# Reshaping a minibinder against destrin

The target is destrin from Solea.

Target sequence: MTSGVKCTDQVTSVYSAMQLTKTDDDPSERPRIVQFNITNGYIDVTKIYRQKEIEGKEDVHKFFGSLFDEEKCCYFLYDCLYETKDTQKKDLVFIMWTPENSKVSDKMQYSSSKQSITKVMKAVKHMFEMQQLSDVRDKEDFADRLGREVIKVEGHALKKCGAFAKGK

Starting binder sequence: NLEKEALSLFYQFFNLFEELGEEKEAEKIFKKFKKLAKKNKDLEEFAKYFKEHYKDYLKKIKKKKKQ

Every structure and binding effect below is computed rather than measured, so read each as a prediction.

## Trial 1: F14L/F33Y/Y49F

The starting binder is the first baseline, the design to beat. F14L/F33Y/Y49F alters an aromatic residue on each of its helices. Binder Phe14 rests on target Ser112, Phe33 meets target Met108, and Tyr49 grazes target Val5 and Gln109.

This set is predicted to underperform the baseline. The variant has no reliable placement on the target, so its contacts cannot tell us which change is responsible.

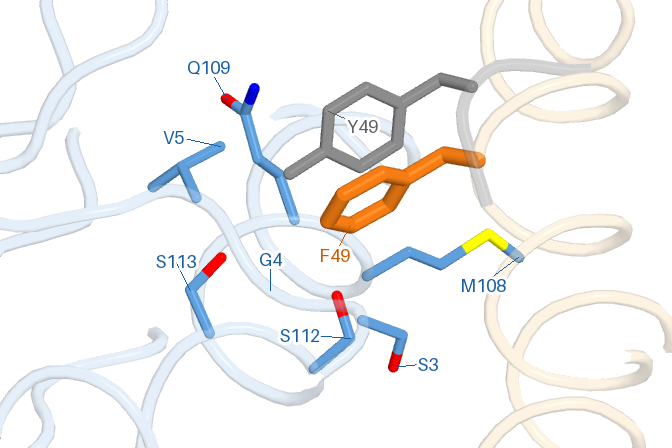
Y49F near target Val5, Met108, Gln109 and Ser112, with the old side chain gray, the new one orange and target residues blue. The close-ups each come from a single predicted structure, whose polar contacts are dashed; only those that persist from model to model count as bonds in the text.

## Trial 2: F46M/Y49P/Y57F

These changes all lie in binder helix 3. Phe46 sits against target Ser105, Met108 and Gln109, Tyr49 brushes target Val5 and Gln109, and Tyr57 leans on target Met1.

For this variant, predicted affinity declines, and no clear binding arrangement emerges. Proline lacks a backbone hydrogen-bond donor and may distort the helix, although its effect is not isolated.

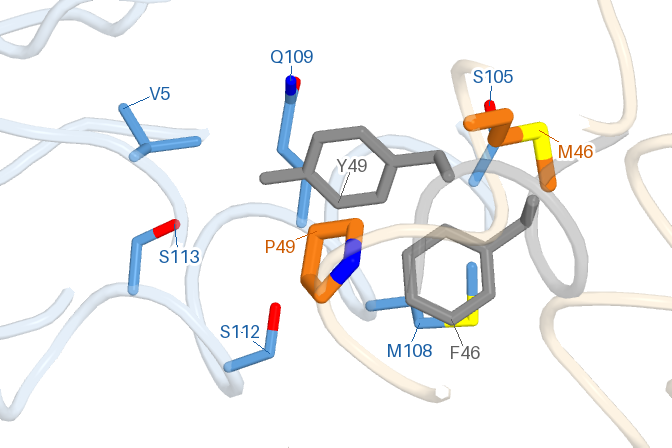
F46M and Y49P beside target Ser105, Met108 and Gln109.

## Trial 3: Y11L/F46I/Y49T

Binder Tyr11, on helix 1, touches and hydrogen-bonds to target Ser111. Y11L removes its hydroxyl and ring, while F46I/Y49T replaces the binder rings near target Gln109.

The modelled interface is plausibly less stable, and its geometry is uncertain. Leucine cannot keep the side-chain hydrogen bond, and the beta-branched isoleucine and threonine may fit poorly together here.

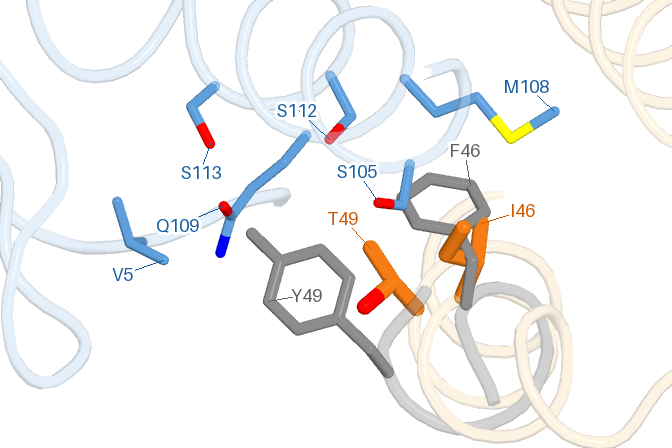
F46I and Y49T beside target Val5, Ser105, Met108 and Gln109.

## Trial 4: F10Y/L43Y/Y54Q

Binder Phe10, on helix 1, lies against target Met108 and Ser112. Leu43, in a binder loop, meets target Val104, and Tyr54 on helix 3 skims target Ser3 and Ser112.

Predicted recognition of the target is poorer than in the baseline. No dependable contacts emerge, but the hydroxyl added at position 10 could be costly if buried without a partner.

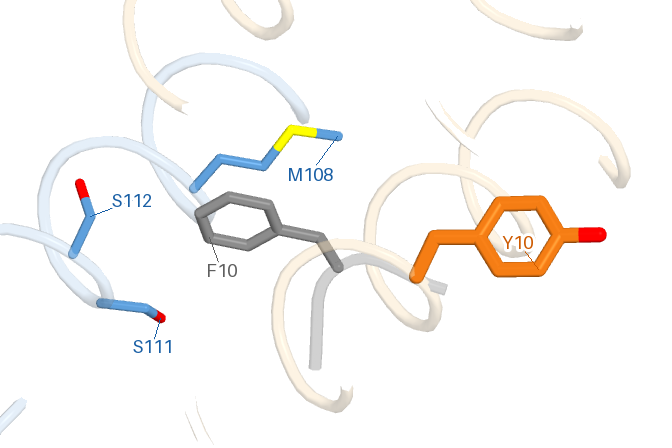
F10Y overlaid on the baseline pose, with target Met108, Ser111 and Ser112.

## Trial 5: A6M/L43K/E52Y/Y54N

Binder Ala6 just reaches target Met108 from helix 1, and Leu43 rests on target Val104. On helix 3, Glu52 has no lasting contact, and Tyr54 lightly meets target Ser3 and Ser112.

The computed effect on binding is negative, with the binder's placement unresolved. Putting a charged lysine beside a nonpolar valine is one possible cost.

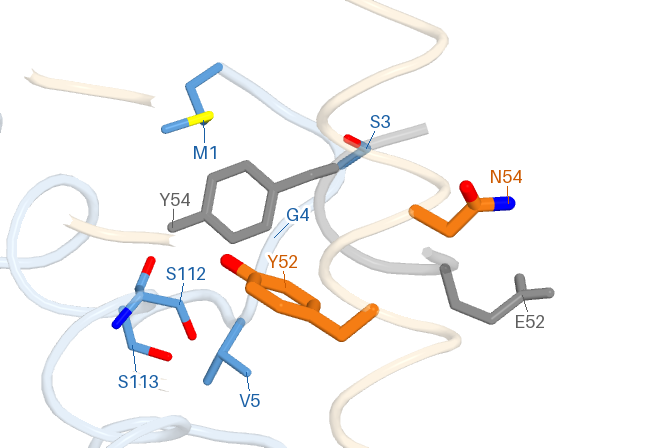
Y54N and E52Y overlaid on the baseline pose, near target Met1, Ser3 and Ser112.

## Trial 6: L7F/K38E/Y49L/Y57F

Binder Leu7, on helix 1, nestles among target Val104, Lys107 and Met108. Binder Lys38, on helix 2, makes no steady contact, while Tyr49 grazes target Val5 and Gln109 and Tyr57 touches target Met1.

The variant's expected affinity falls relative to the baseline. Without a trustworthy bound structure, the result stays unexplained.

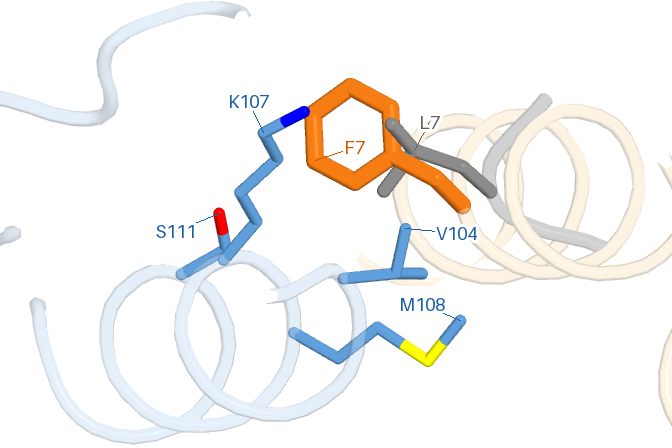
L7F overlaid on the baseline pose, among target Val104, Lys107, Met108 and Ser111.

## Trial 7: E3M/L7F/Y49H

Binder Glu3 and Leu7, a helical turn apart, share target Val104, and Leu7 also meets target Lys107 and Met108. Binder Tyr49 has only glancing contact with target Val5 and Gln109.

The set is predicted to fall short of the baseline and finds no definite position. L7F now appears in two weaker predictions, but always with other changes, so this does not rule out a ring at position 7.

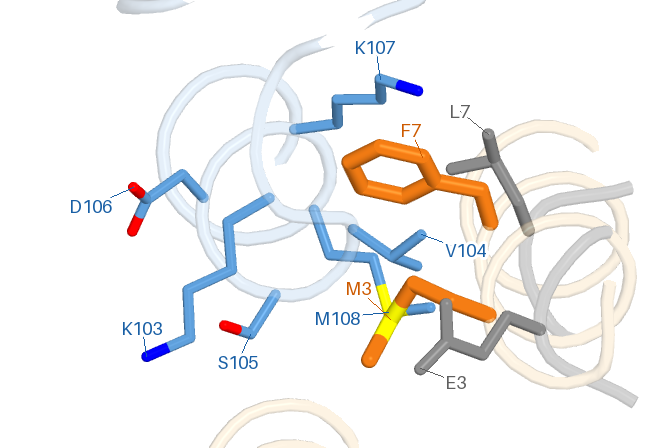
L7F and E3M overlaid on the baseline pose, by target Val104, Lys107 and Met108.

## Trial 8: E52D/Y54E/K55E

These changes make binder helix 3 more acidic. Of the original residues, only Tyr54 approaches the target, brushing its Ser3 and Ser112.

For this variant, computed affinity drops, and the bound arrangement is unclear. Clustered negative charges, or the loss of a ring that supports the binder's fold, might unsettle the helix.

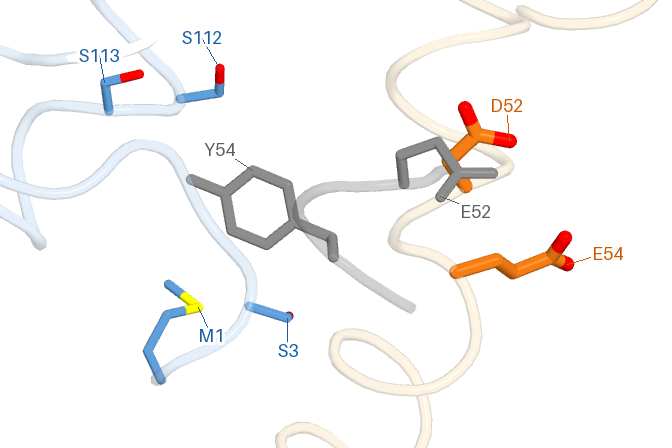
Y54E and E52D overlaid on the baseline pose, near target Met1, Ser3 and Ser112.

## Trial 9: F10L/F46Y/Y54L

Binder Phe10 and Phe46 both press on target Met108, with Phe10 also reaching target Ser112 and Phe46 target Ser105 and Gln109. Binder Tyr54 skirts target Ser3 and Ser112.

The predicted interface is plausibly less stable, with no settled geometry. A smaller residue at 10 and an extra hydroxyl at 46 may spoil the fit around the methionine.

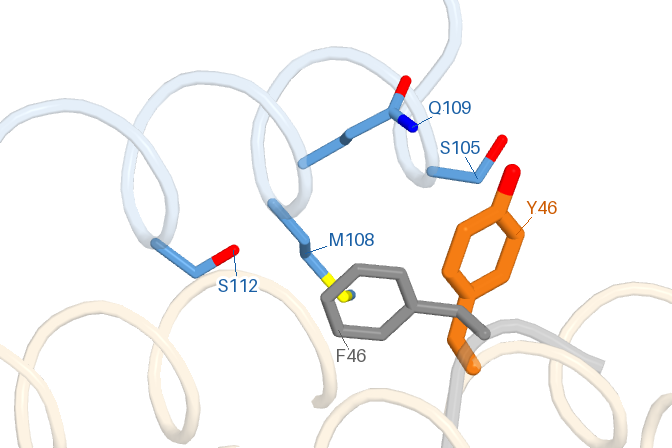
F46Y overlaid on the baseline pose, with target Ser105, Met108 and Gln109.

## Trial 10: H53V/Y54N/D56H

On binder helix 3, His53 grazes target Ser3 and Gly4, Tyr54 grazes target Ser3 and Ser112, and Asp56 has no regular partner.

Modelled recognition is poorer than in the baseline, and no reliable contacts explain why. Every set replacing Tyr54 has lost ground, which hints at a structural role without proving one. The starting design remains the baseline.

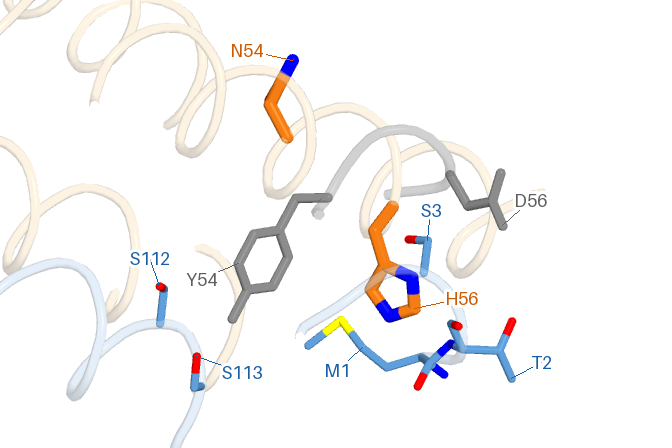
D56H and Y54N overlaid on the baseline pose, near target Met1, Thr2, Ser3 and Ser112.

## Trial 11: L7Y/F14L/F17A

This set redistributes bulk along binder helix 1. Leu7 contacts target Val104, Lys107 and Met108, Phe14 rests on target Ser112, and Phe17 has no steady target contact.

The predicted effect on binding is strongly positive, and the variant becomes the baseline. The binder shifts: Tyr7 keeps the old partners and adds target Ser111, while Leu14 covers target Ser111 and Ser112. Binder Tyr11 trades its hydrogen bond to target Ser111 for one to Glu129. Binder Phe46 gains target Val104, Glu3 loosens from it, and Phe33 leaves target Met108.

A larger residue at 7 and smaller ones farther along may let the helix seat better. F14L also appears in trial 1's losing set, so the credit stays with the combination.

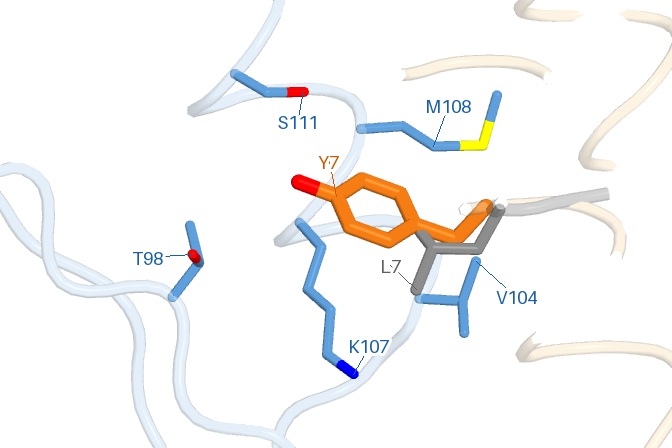
L7Y among target Thr98, Val104, Lys107, Met108 and Ser111.

## Trial 12: E3L/Y7T/F10W/Y49Q

In the new baseline, binder Glu3 just reaches target Val104, and Tyr7 spans target Val104, Lys107, Met108 and Ser111. Binder Phe10 covers target Met108 and Ser112, while Tyr49 now touches that methionine and hydrogen-bonds to that serine.

The variant's predicted affinity falls far below the baseline. The binder moves, and Thr7 merely brushes target Lys107. Leu3 settles on target Val104 and Trp10 adds a hydrogen bond to target Ser111, but Gln49 retains only target Met108. Binder Tyr11 loses target Glu129, and Phe46 loses target Ser105. The local gains probably cannot replace Tyr7's broad contact and the seating that goes with it.

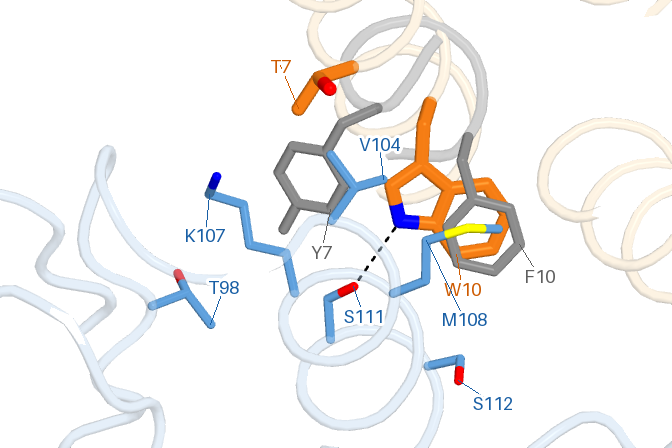
F10W and Y7T beside target Val104, Lys107, Met108, Ser111 and Ser112.

## Trial 13: F46A/Y49I/H53N/K60S

All four side chains shrink on binder helix 3. Phe46 lies against target Val104, Ser105 and Met108, and Tyr49 engages target Met108 and Ser112. Binder His53 touches target Ser3, to which Lys60 hydrogen-bonds.

This set is predicted to outperform the baseline and is carried forward. Ala46 keeps target Met108, Ile49 meets target Ser105 and Met108, Asn53 makes only faint contacts, and Ser60 has no steady partner. Elsewhere, binder Glu3 regains target Val104, Phe33 regains target Met108, and Glu18 hydrogen-bonds to target Gln115.

Compact nonpolar residues may let the other helices close in. Position 49 changes in several losing sets, so isoleucine's fit could depend on the neighboring alanine.

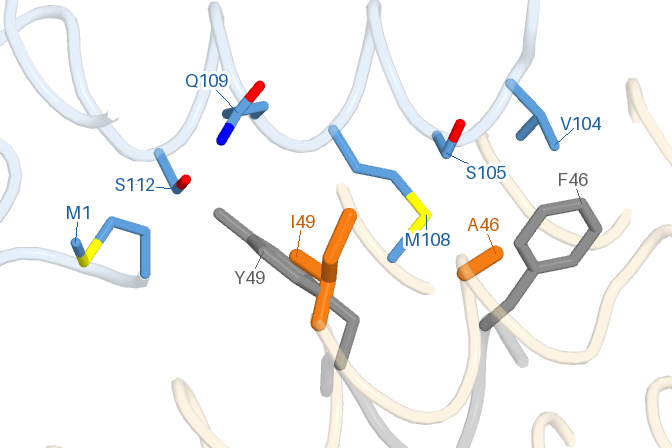
Y49I and F46A beside target Val104, Ser105, Met108 and Ser112.

## Trial 14: S8R/E18F/K59R

Binder Glu18, on helix 1, lies against target Gln115 and hydrogen-bonds to it. Binder Ser8 and Lys59 make no lasting target contact.

For this variant, expected affinity declines sharply. The binder shifts, Phe18 meets target Met1 instead, and binder Asp56 loses a hydrogen bond to target Ser3. Neither arginine finds a steady partner. A phenyl ring cannot replace a carboxylate's hydrogen bond to glutamine, which likely contributes to the loss.

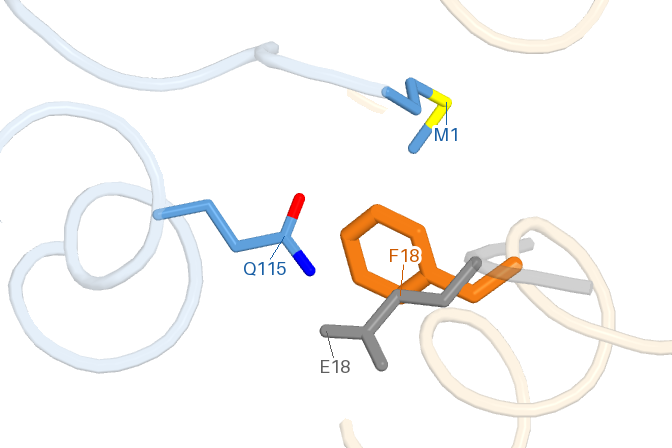
E18F with target Met1 and Gln115.

## Trial 15: F10Y/E18G/F33A/A46L

Binder Phe10, Phe33 and Ala46 converge on target Met108 from different helices. Phe10 also touches target Ser112, and binder Glu18 holds target Gln115.

The modelled interface is plausibly far less stable, and no convincing placement remains. The set probably disturbs the nonpolar enclosure of the methionine, while glycine removes a hydrogen-bonding side chain and may loosen helix 1.

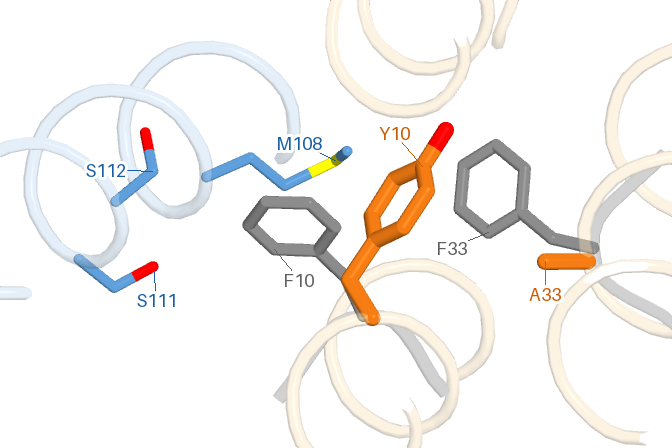
F10Y and F33A overlaid on the baseline pose, with target Met108, Ser111 and Ser112.

## Trial 16: A26G/F50M/D56E

Binder Ala26, on helix 2, has no steady target contact. On helix 3, Phe50 rests on target Met108 and Asp56 hydrogen-bonds to target Ser3.

Predicted recognition is about equal to that of the baseline, which is kept. Gly26 stays off the interface, Met50 only skims target Met108, and Glu56 brushes target Met1 and Thr2. The old contacts at 50 and 56 may therefore be secondary.

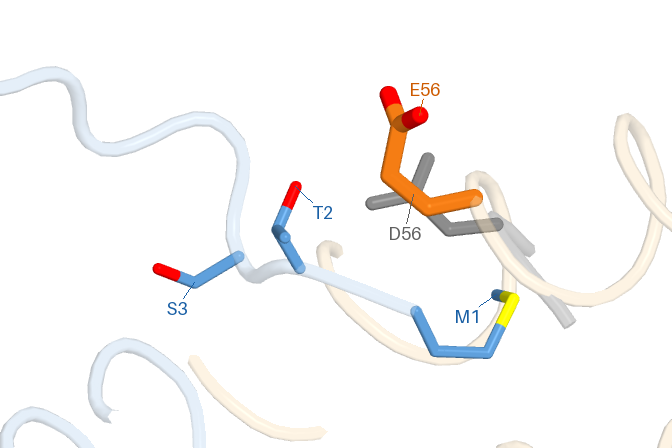
D56E near target Met1, Thr2 and Ser3.

## What the predictions favor

The best design carries L7Y/F14L/F17A from trial 11 and F46A/Y49I/H53N/K60S from trial 13, and is predicted to bind far better than the start.

Final binder sequence: NLEKEAYSLFYQFLNLAEELGEEKEAEKIFKKFKKLAKKNKDLEEAAKIFKENYKDYLKSIKKKKKQ

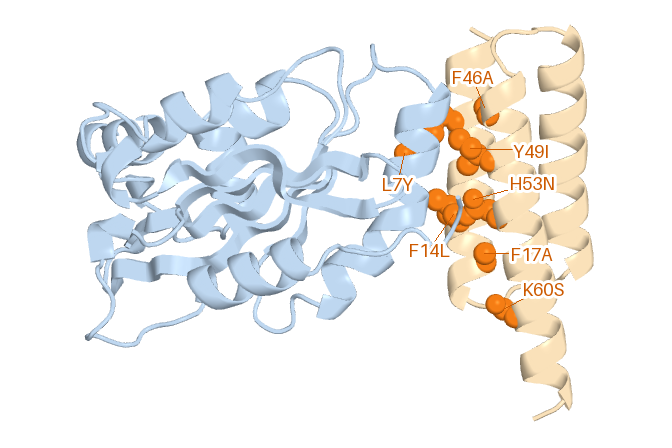
The whole final complex, with the target pale blue, the binder pale orange and side chains that differ from the start as orange spheres.

The predictions favor a largely nonpolar enclosure for target Met108, formed by binder Tyr7, Phe10, Phe33, Ala46, Ile49 and Phe50. Size appears to matter by position: rings at 7, 10 and 33 go with a small residue at 46 and a compact aliphatic one at 49. Along the same target helix, binder Leu14 covers Ser111 and Ser112, while binder Glu3 and Glu45 rest on target Val104 and Ser105, respectively.

Around this core, the favored side chains form hydrogen bonds: binder Tyr11 with target Glu129, Glu18 with target Gln115 and, apparently less critically, Asp56 with target Ser3.

The predictions discourage sets that replace binder Phe10 or Tyr54, shrink Tyr7, strip the carboxylate from position 18, or put proline in helix 3. No change is tested alone, so these are preferences among combinations, and the best of them pair a close fit around target Met108 with polar partners at the rim.